# Fitting a minibinder to a Leptolinea SIS domain-containing protein

Target sequence: MTEVLEYAKHMPEISQAVDVIATAFETGHKLFAAGNGGGACNADQMIGEFVGRFRYQRGPLAAFSLPGLAGLTATGNDFGFDQIYKRQVVGCLKPGDVFVGYSCSGNSPNIIEAIRAANSAGVTTIGFSGWTGKLYKEANIGIALPPCNWQSLEEVQLILTHLICELVEARICANDPTAYRVH

Starting minibinder: SEEERLEELEMRLAELIMEMAKIIEPMADDEDDEDAEEAQKSENYKKLKKLVSEAREVLREIFEVRAKINN

The predicted pose of the binder on its target:
Amino acid sequence: MTEVLEYAKHMPEISQAVDVIATAFETGHKLFAAGNGGGACNADQMIGEFVGRFRYQRGPLAAFSLPGLAGLTATGNDFGFDQIYKRQVVGCLKPGDVFVGYSCSGNSPNIIEAIRAANSAGVTTIGFSGWTGKLYKEANIGIALPPCNWQSLEEVQLILTHLICELVEARICANDPTAYRVH
Amino acid sequence: SEEERLEELEMRLAELIMEMAKIIEPMADDEDDEDAEEAQKSENYKKLKKLVSEAREVLREIFEVRAKINN
Repeated sequence: MTEVLEYAKHMPEISQAVDVIATAFETGHKLFAAGNGGGACNADQMIGEFVGRFRYQRGPLAAFSLPGLAGLTATGNDFGFDQIYKRQVVGCLKPGDVFVGYSCSGNSPNIIEAIRAANSAGVTTIGFSGWTGKLYKEANIGIALPPCNWQSLEEVQLILTHLICELVEARICANDPTAYRVH
Repeated sequence: SEEERLEELEMRLAELIMEMAKIIEPMADDEDDEDAEEAQKSENYKKLKKLVSEAREVLREIFEVRAKINN
């Protein structure tokens, strides 16, 4: 089976992620996104586009990331680095909310702990990773990264993040007569 | 059928994303000519922009076809 045929099996989840995120915002829920290094940058990009704006003038959407240096260092020091995002999930999210995890390998322990806690709490989970790792397999929705070298994957993650955010915005704004496209 | 069209669009999306990844991936390049390297980077950027634009349109069409299937 060619690589493209295998990769294509994972495309339906991209449009499903748009639906899940848009539904959460439309029903008054919030989104928490997290990653490590470049994955954290991609998570923050998603947050900034929802809290700010991307292609549309509109009200802010309820998205957030890591609670700041004090929260990071306190939880890392007292509970371990694997627990830093899990503690935010447990403390801040409830059913109807969305957790988005970024891990190119799909095996980053602090993301896996957060995904598992979110799943146990009835929070909808989305994972950006290669399709053979734990994150893809354990998230409710996996955004599969193509087979390529590790360095390229974070850039592909960002492109997919932008596409998803734009489509979420478009759906939200389609039902808001006061919103308009600014780009 | 609309289901067959959806499968075609999903295949196309996969092709586009895989091509984006190939453009982004650092190339093993035996050429040391700086001018050739700059021209290749400019062409890759233009190609990437076109691929992203096409992927956006394919995703839009996927939603349209999904709506027809769910009617």

The binder's two helices lie across a largely helical site. Its hydrophobic middle includes target Tyr7, Met11, Leu160, Leu163 and Leu167, with polar groups such as target Asp19, Glu155 and Glu166 around it. All structures and binding changes here come from computation, without experimental confirmation.

Mutations are always in the binder, and target residues are marked as such. Each mutant is compared with the working design, the best so far, which stays the same unless a mutant is adopted.

## 1. Positions 21, 24 and 66

Q: Ala21 touches target Pro146 and Cys148, Ile24 meets target Ser152 and Glu155, and Arg66 bonds with target Ser15 and Asp19. What happens with isoleucine, valine and lysine in their respective places?

A: Computed binding holds steady. Ile21 and Val24 both reach target Val156, and Lys66 preserves the polar bonds. Small packing losses nearby may offset the gains.

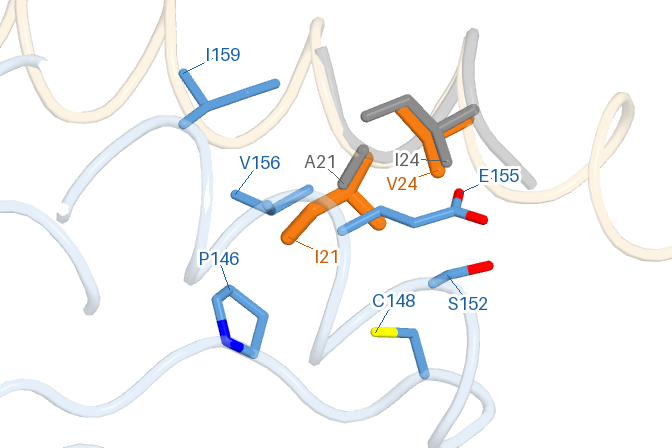
Isoleucine in place of Ala21 and valine in place of Ile24 near target Pro146 and Val156, with old side chains gray, new ones orange and target residues blue. In every panel, a dashed line is a polar contact in that particular model; only those that persist from model to model count as bonds in the text.

## 2. Positions 10 and 25

Q: What about tyrosine in place of Glu10, which lies against target Met11 and Pro12, and lysine in place of Glu25, beside target Asn149?

A: Computed binding is about the same. Tyr10 gains a hydrogen bond to target Ser15 while Arg66 loses its own, perhaps an even trade. Lys25 only grazes target Ser152.

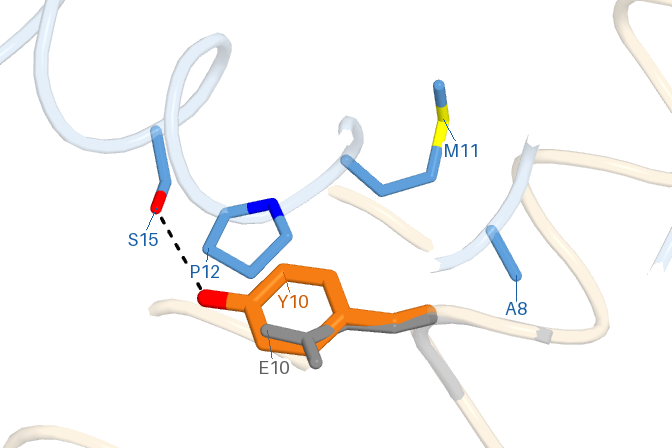
Tyrosine in place of Glu10, with target Met11, Pro12 and Ser15.

## 3. Positions 34, 45 and 63

Q: Phe63 rests on target Ser15 and Val18, while Glu34 and Tyr45 have no lasting contact. How does leucine in place of Phe63 fare, with proline in place of Glu34 and arginine in place of Tyr45?

A: Computed binding goes up, and this becomes the working design. Leu63 keeps the old contacts and, like Arg60, now reaches target Leu167. Leucine may fit more snugly than the ring, though the other mutations could contribute.

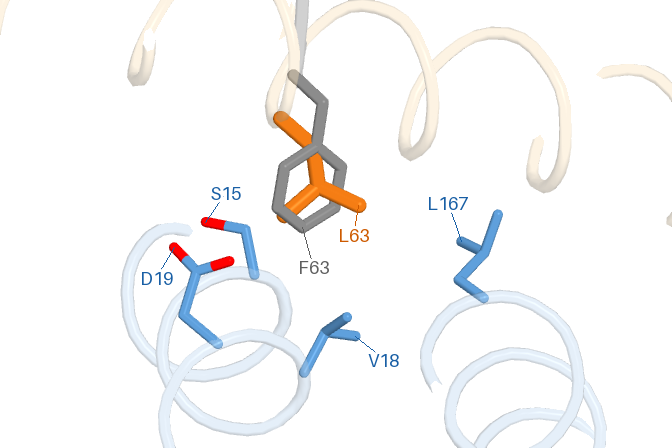
Leucine in place of Phe63, with target Val18 and Leu167.

## 4. Positions 10, 59 and 66

Q: Glu10 touches target Met11, Leu59 meets target Ile14 and Leu167, and Arg66 pairs with target Asp19. What follows from serine, glutamine and isoleucine in their respective places?

A: Computed binding goes down sharply, with no reliable placement of the binder. Plausibly, glutamine suits the hydrophobic patch poorly and isoleucine cannot replace the salt bridge.

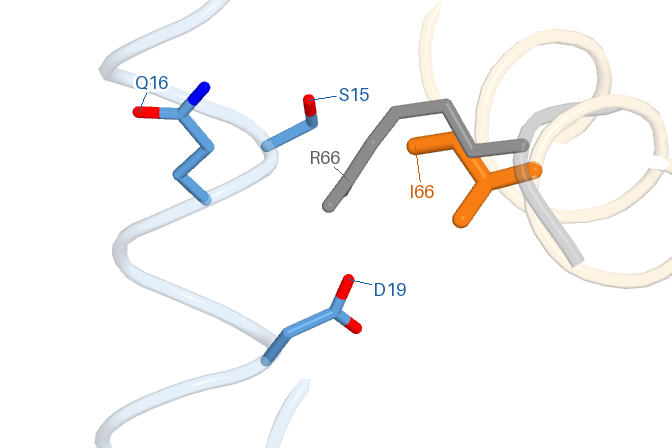
Isoleucine in place of Arg66, overlaid on the working design beside target Ser15 and Asp19.

## 5. Positions 56 and 66

Q: Arg56 forms a salt bridge with target Glu166 but sits near positive target Arg55. What about leucine in its place, plus lysine in place of Arg66, the partner of target Asp19?

A: Little changes in computed binding. Leu56 touches target Leu163, Glu166 and Leu167, and Lys66 retains its salt bridge. Added packing and less repulsion may repay the charge pair lost at position 56.

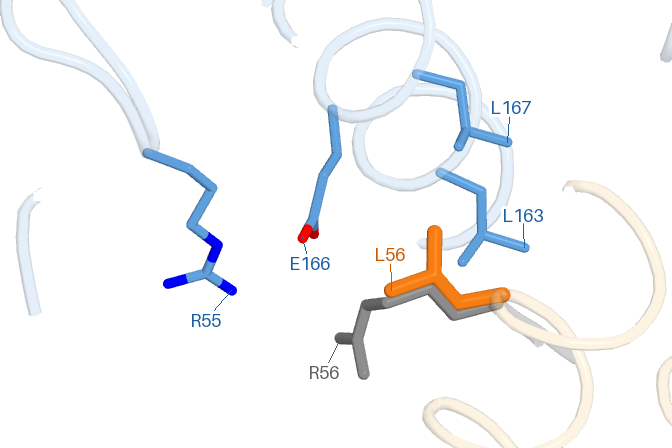
Leucine in place of Arg56, with target Arg55, Glu166 and Leu167.

## 6. Positions 56 and 63

Q: Suppose asparagine goes in place of Arg56, paired with target Glu166, and glutamate in place of Leu63, against target Val18 and Leu167. What then?

A: Computed binding goes far down, and no dependable complex emerges. Burying a charge against hydrophobic residues is a likely cost, possibly compounded by losing the salt bridge.

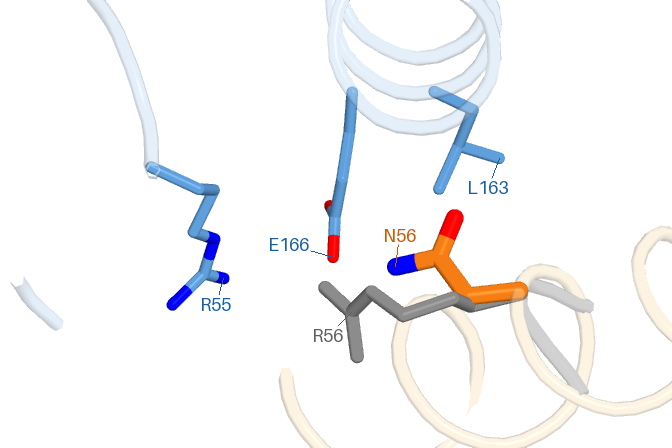
Asparagine in place of Arg56, overlaid on the working design beside target Leu163 and Glu166.

## 7. Positions 21 and 26

Q: Ala21 now only brushes target Pro146, Cys148 and Val156, and Pro26 grazes target Asn149. What do isoleucine in place of Ala21 and glutamine in place of Pro26 do?

A: They send computed binding up, and both carry forward. Ile21 settles against the residues alanine brushed, probably filling a gap. Gln26 has no lasting contact, but removing proline may steady the helix.

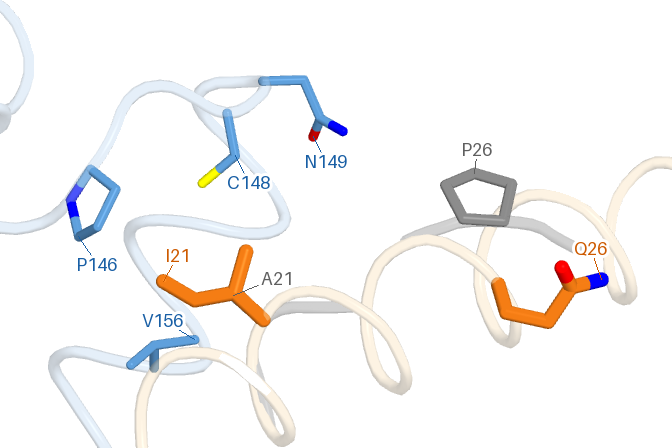
Isoleucine in place of Ala21 and glutamine in place of Pro26, with target Cys148, Asn149 and Val156.

## 8. Positions 10 and 14

Q: Ala14 nestles against target Tyr7, Ala8 and Met11. How does proline in its place fare, with methionine in place of Glu10, beside target Pro12?

A: Computed binding goes down. Pro14 keeps alanine's contacts, Met10 merely skims target Glu13, and Arg66 loses its salt bridge. Proline, lacking a backbone NH, may distort the helix.

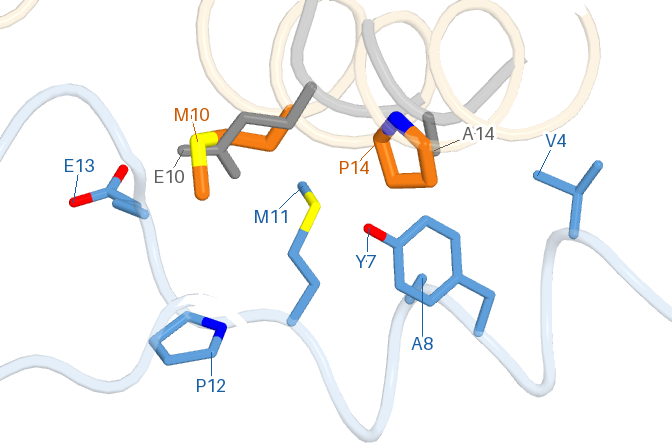
Proline in place of Ala14 and methionine in place of Glu10, with target Tyr7 and Met11.

## 9. Positions 15, 21 and 25

Q: Glu15 touches target Val4, while Ile21 and Glu25 share target Cys148. What about isoleucine in place of Glu15 and leucine in place of both others?

A: Down goes computed binding. Ile15 hardly reaches target Val4, Leu21 keeps isoleucine's partners, and Leu25 adds target Ser152. These contacts offer no clear explanation.

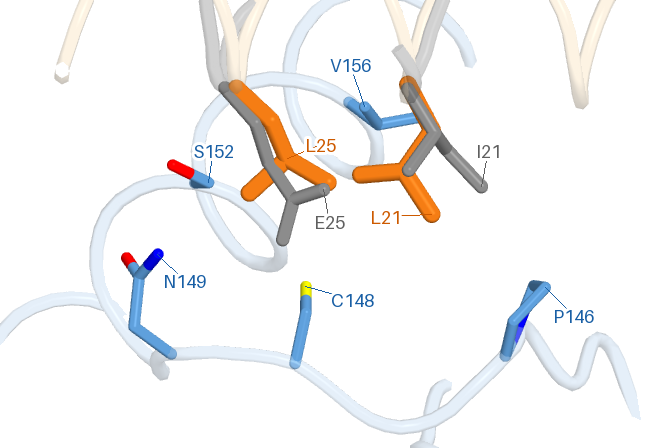
Leucine in place of Ile21 and Glu25, with target Cys148, Ser152 and Val156.

## 10. Positions 13 and 59

Q: What comes of lysine in place of Leu13, which touches target Met11, and phenylalanine in place of Leu59, which meets target Ile14, Ser15 and Leu167?

A: Computed binding goes down steeply, and the binder sits differently. Lys13 pairs with target Glu166 near target Arg55, while Phe59 moves to target Ile159. The original fit may not accommodate the added charge or bulk.

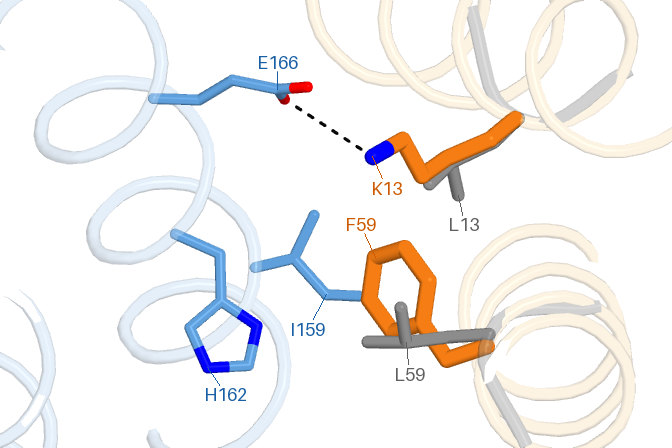
Phenylalanine in place of Leu59 and lysine in place of Leu13, binders superimposed, with target Ile159 and Glu166.

## 11. Positions 25, 55 and 63

Q: Glu25 meets target Cys148, Ala55 grazes target Leu163, and Leu63 touches target Val18 and Leu167. What happens with histidine, glutamate and valine in their respective places?

A: Computed binding drops a long way. The binder shifts, leaving His25 and Val63 without stable contacts. Valine may be too short, and Glu55 brings a probably unwelcome charge near target Ile159 and Leu163.

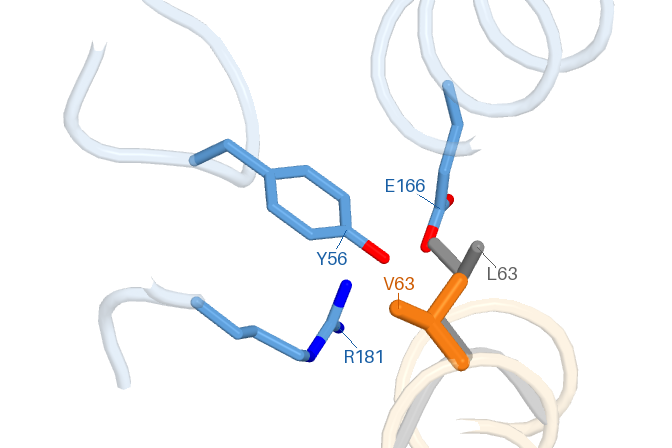
Valine in place of Leu63, binders superimposed, with target Tyr56, Glu166 and Arg181.

## 12. Positions 10 and 63

Q: How about phenylalanine in place of Glu10, beside target Met11, and lysine in place of Leu63, beside target Val18?

A: This takes computed binding far down. The binder slides, bringing Phe10 onto target Leu163 and Leu167, while Lys63 just reaches target Glu166. Position 63 appears to tolerate neither charge.

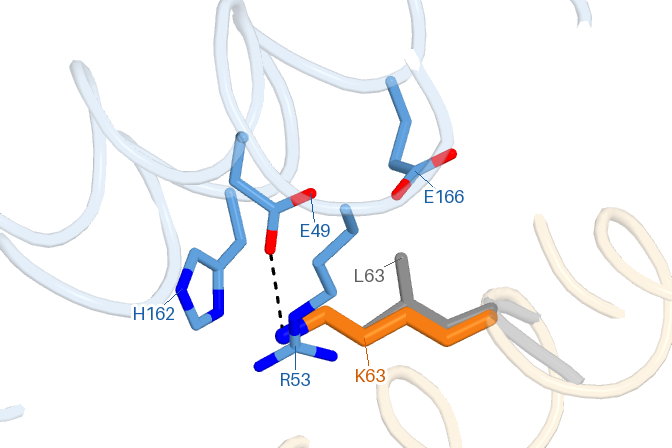
Lysine in place of Leu63, binders superimposed, with target His162 and Glu166.

## 13. Positions 10 and 52

Q: Glu10 contacts target Met11 and Pro12, and Val52 leans on target Ile159. What if phenylalanine in place of Glu10 comes with glycine in place of Val52?

A: Computed binding goes down. Phe10 keeps glutamate's partners, but Gly52 only brushes target Leu163. Glycine likely costs both packing and helix stability.

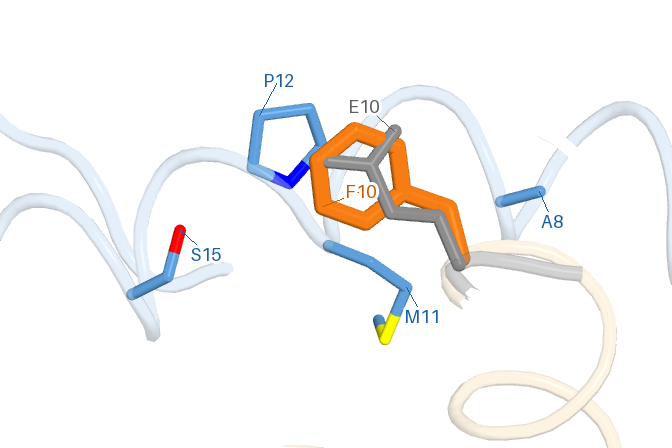
Phenylalanine in place of Glu10, with target Met11 and Pro12.

## 14. Positions 15, 17 and 62

Q: Glu15 touches target Val4, Ile17 meets target Tyr7, Met11 and Leu160, and Ile62 skims target Ser15. What do tyrosine, leucine and valine do in their respective places?

A: Computed binding stays roughly level. Leu17 trades target Leu160 for target Leu145, while Tyr15 and Val62 make glancing contacts. Keeping position 17 hydrophobic may be enough.

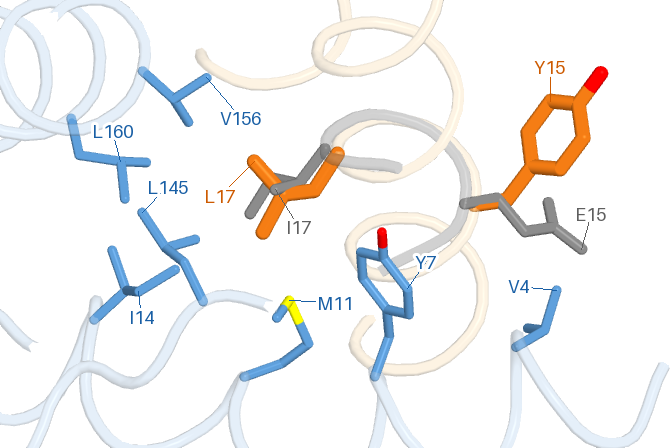
Leucine in place of Ile17 and tyrosine in place of Glu15, with target Val4, Leu145 and Leu160.

## 15. Positions 25 and 28

Q: What about lysine in place of Glu25, against target Cys148, and asparagine in place of Ala28, which grazes target Ser152?

A: Computed binding goes up, and both join the working design. Lys25 keeps the old contact, while Asn28 hydrogen-bonds to target Gln151, Ser152 and Glu155. Its amide, both donor and acceptor, probably suits this polar edge, though neither mutation is tested alone.

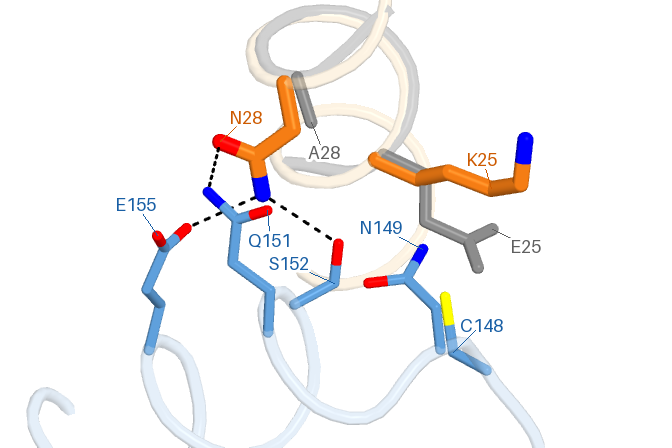
Lysine in place of Glu25 and asparagine in place of Ala28, with target Gln151, Ser152 and Glu155.

## 16. Positions 10 and 63

Q: What follows from lysine in place of Glu10, on target Met11 and Pro12, and serine in place of Leu63, on target Val18 and Leu167?

A: The pair brings computed binding down. Lys10 forms a salt bridge with target Glu13, but Ser63 only skims target Ser15. Lost hydrophobic packing seems to outweigh the new bond.

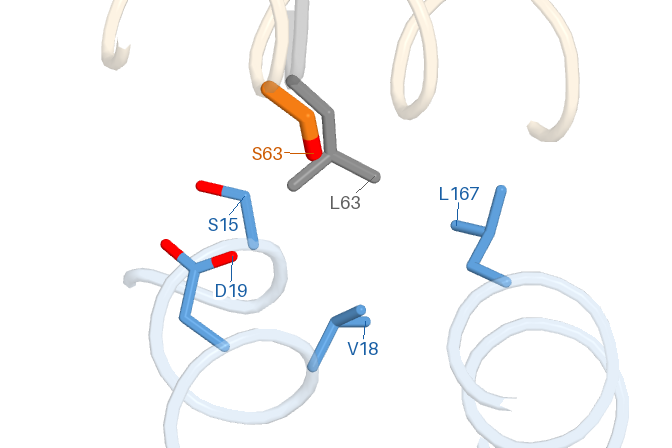
Serine in place of Leu63, with target Ser15, Val18 and Leu167.

## 17. Positions 10 and 15

Q: Glu10 touches target Met11 and Pro12, and Glu15 touches target Val4. What does glutamine in place of each do?

A: Computed binding is essentially unchanged. Both keep their contacts, suggesting that neither needs its charge.

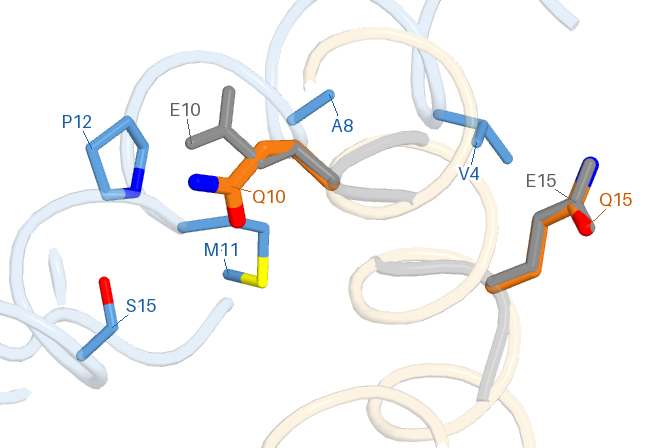
Glutamine in place of Glu10 and Glu15, with target Val4, Met11 and Pro12.

## What this target wants

Mutant 15 is the overall best, with predicted binding far above the start. It carries Ile21, Lys25, Gln26, Asn28, Pro34, Arg45 and Leu63.

Final sequence: SEEERLEELEMRLAELIMEMIKIIKQMNDDEDDPDAEEAQKSENRKKLKKLVSEAREVLREILEVRAKINN

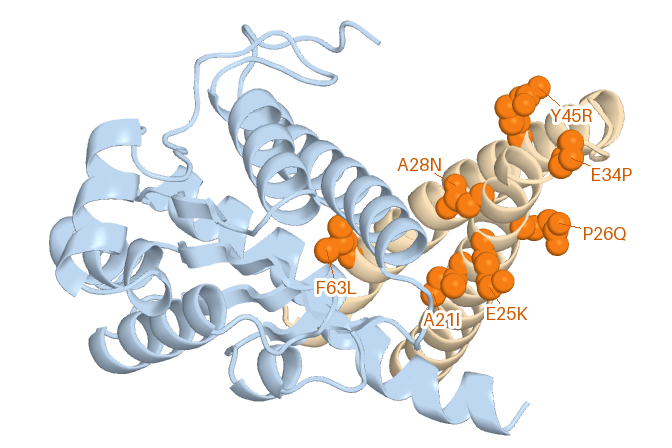
The final complex, with the target pale blue, the binder pale orange and side chains that differ from the start as orange spheres.

On the binder's first helix, the predictions favor alanine at 14, isoleucine or leucine at 17 against target Tyr7 and Met11, isoleucine at 21 against target Val156, and asparagine at 28 for the polar edge. On the second, they favor valine at 52, leucines at 59 and 63 against target Ile14, Val18 and Leu167, and a positive charge at 66 facing target Asp19. Positions 10 and 15 look more forgiving.

Because the mutations come in groups, individual preferences remain inferences. The predictions argue against proline at 14, glycine at 52, charge at 13 or 55, and especially polar or poorly sized side chains at 59 and 63.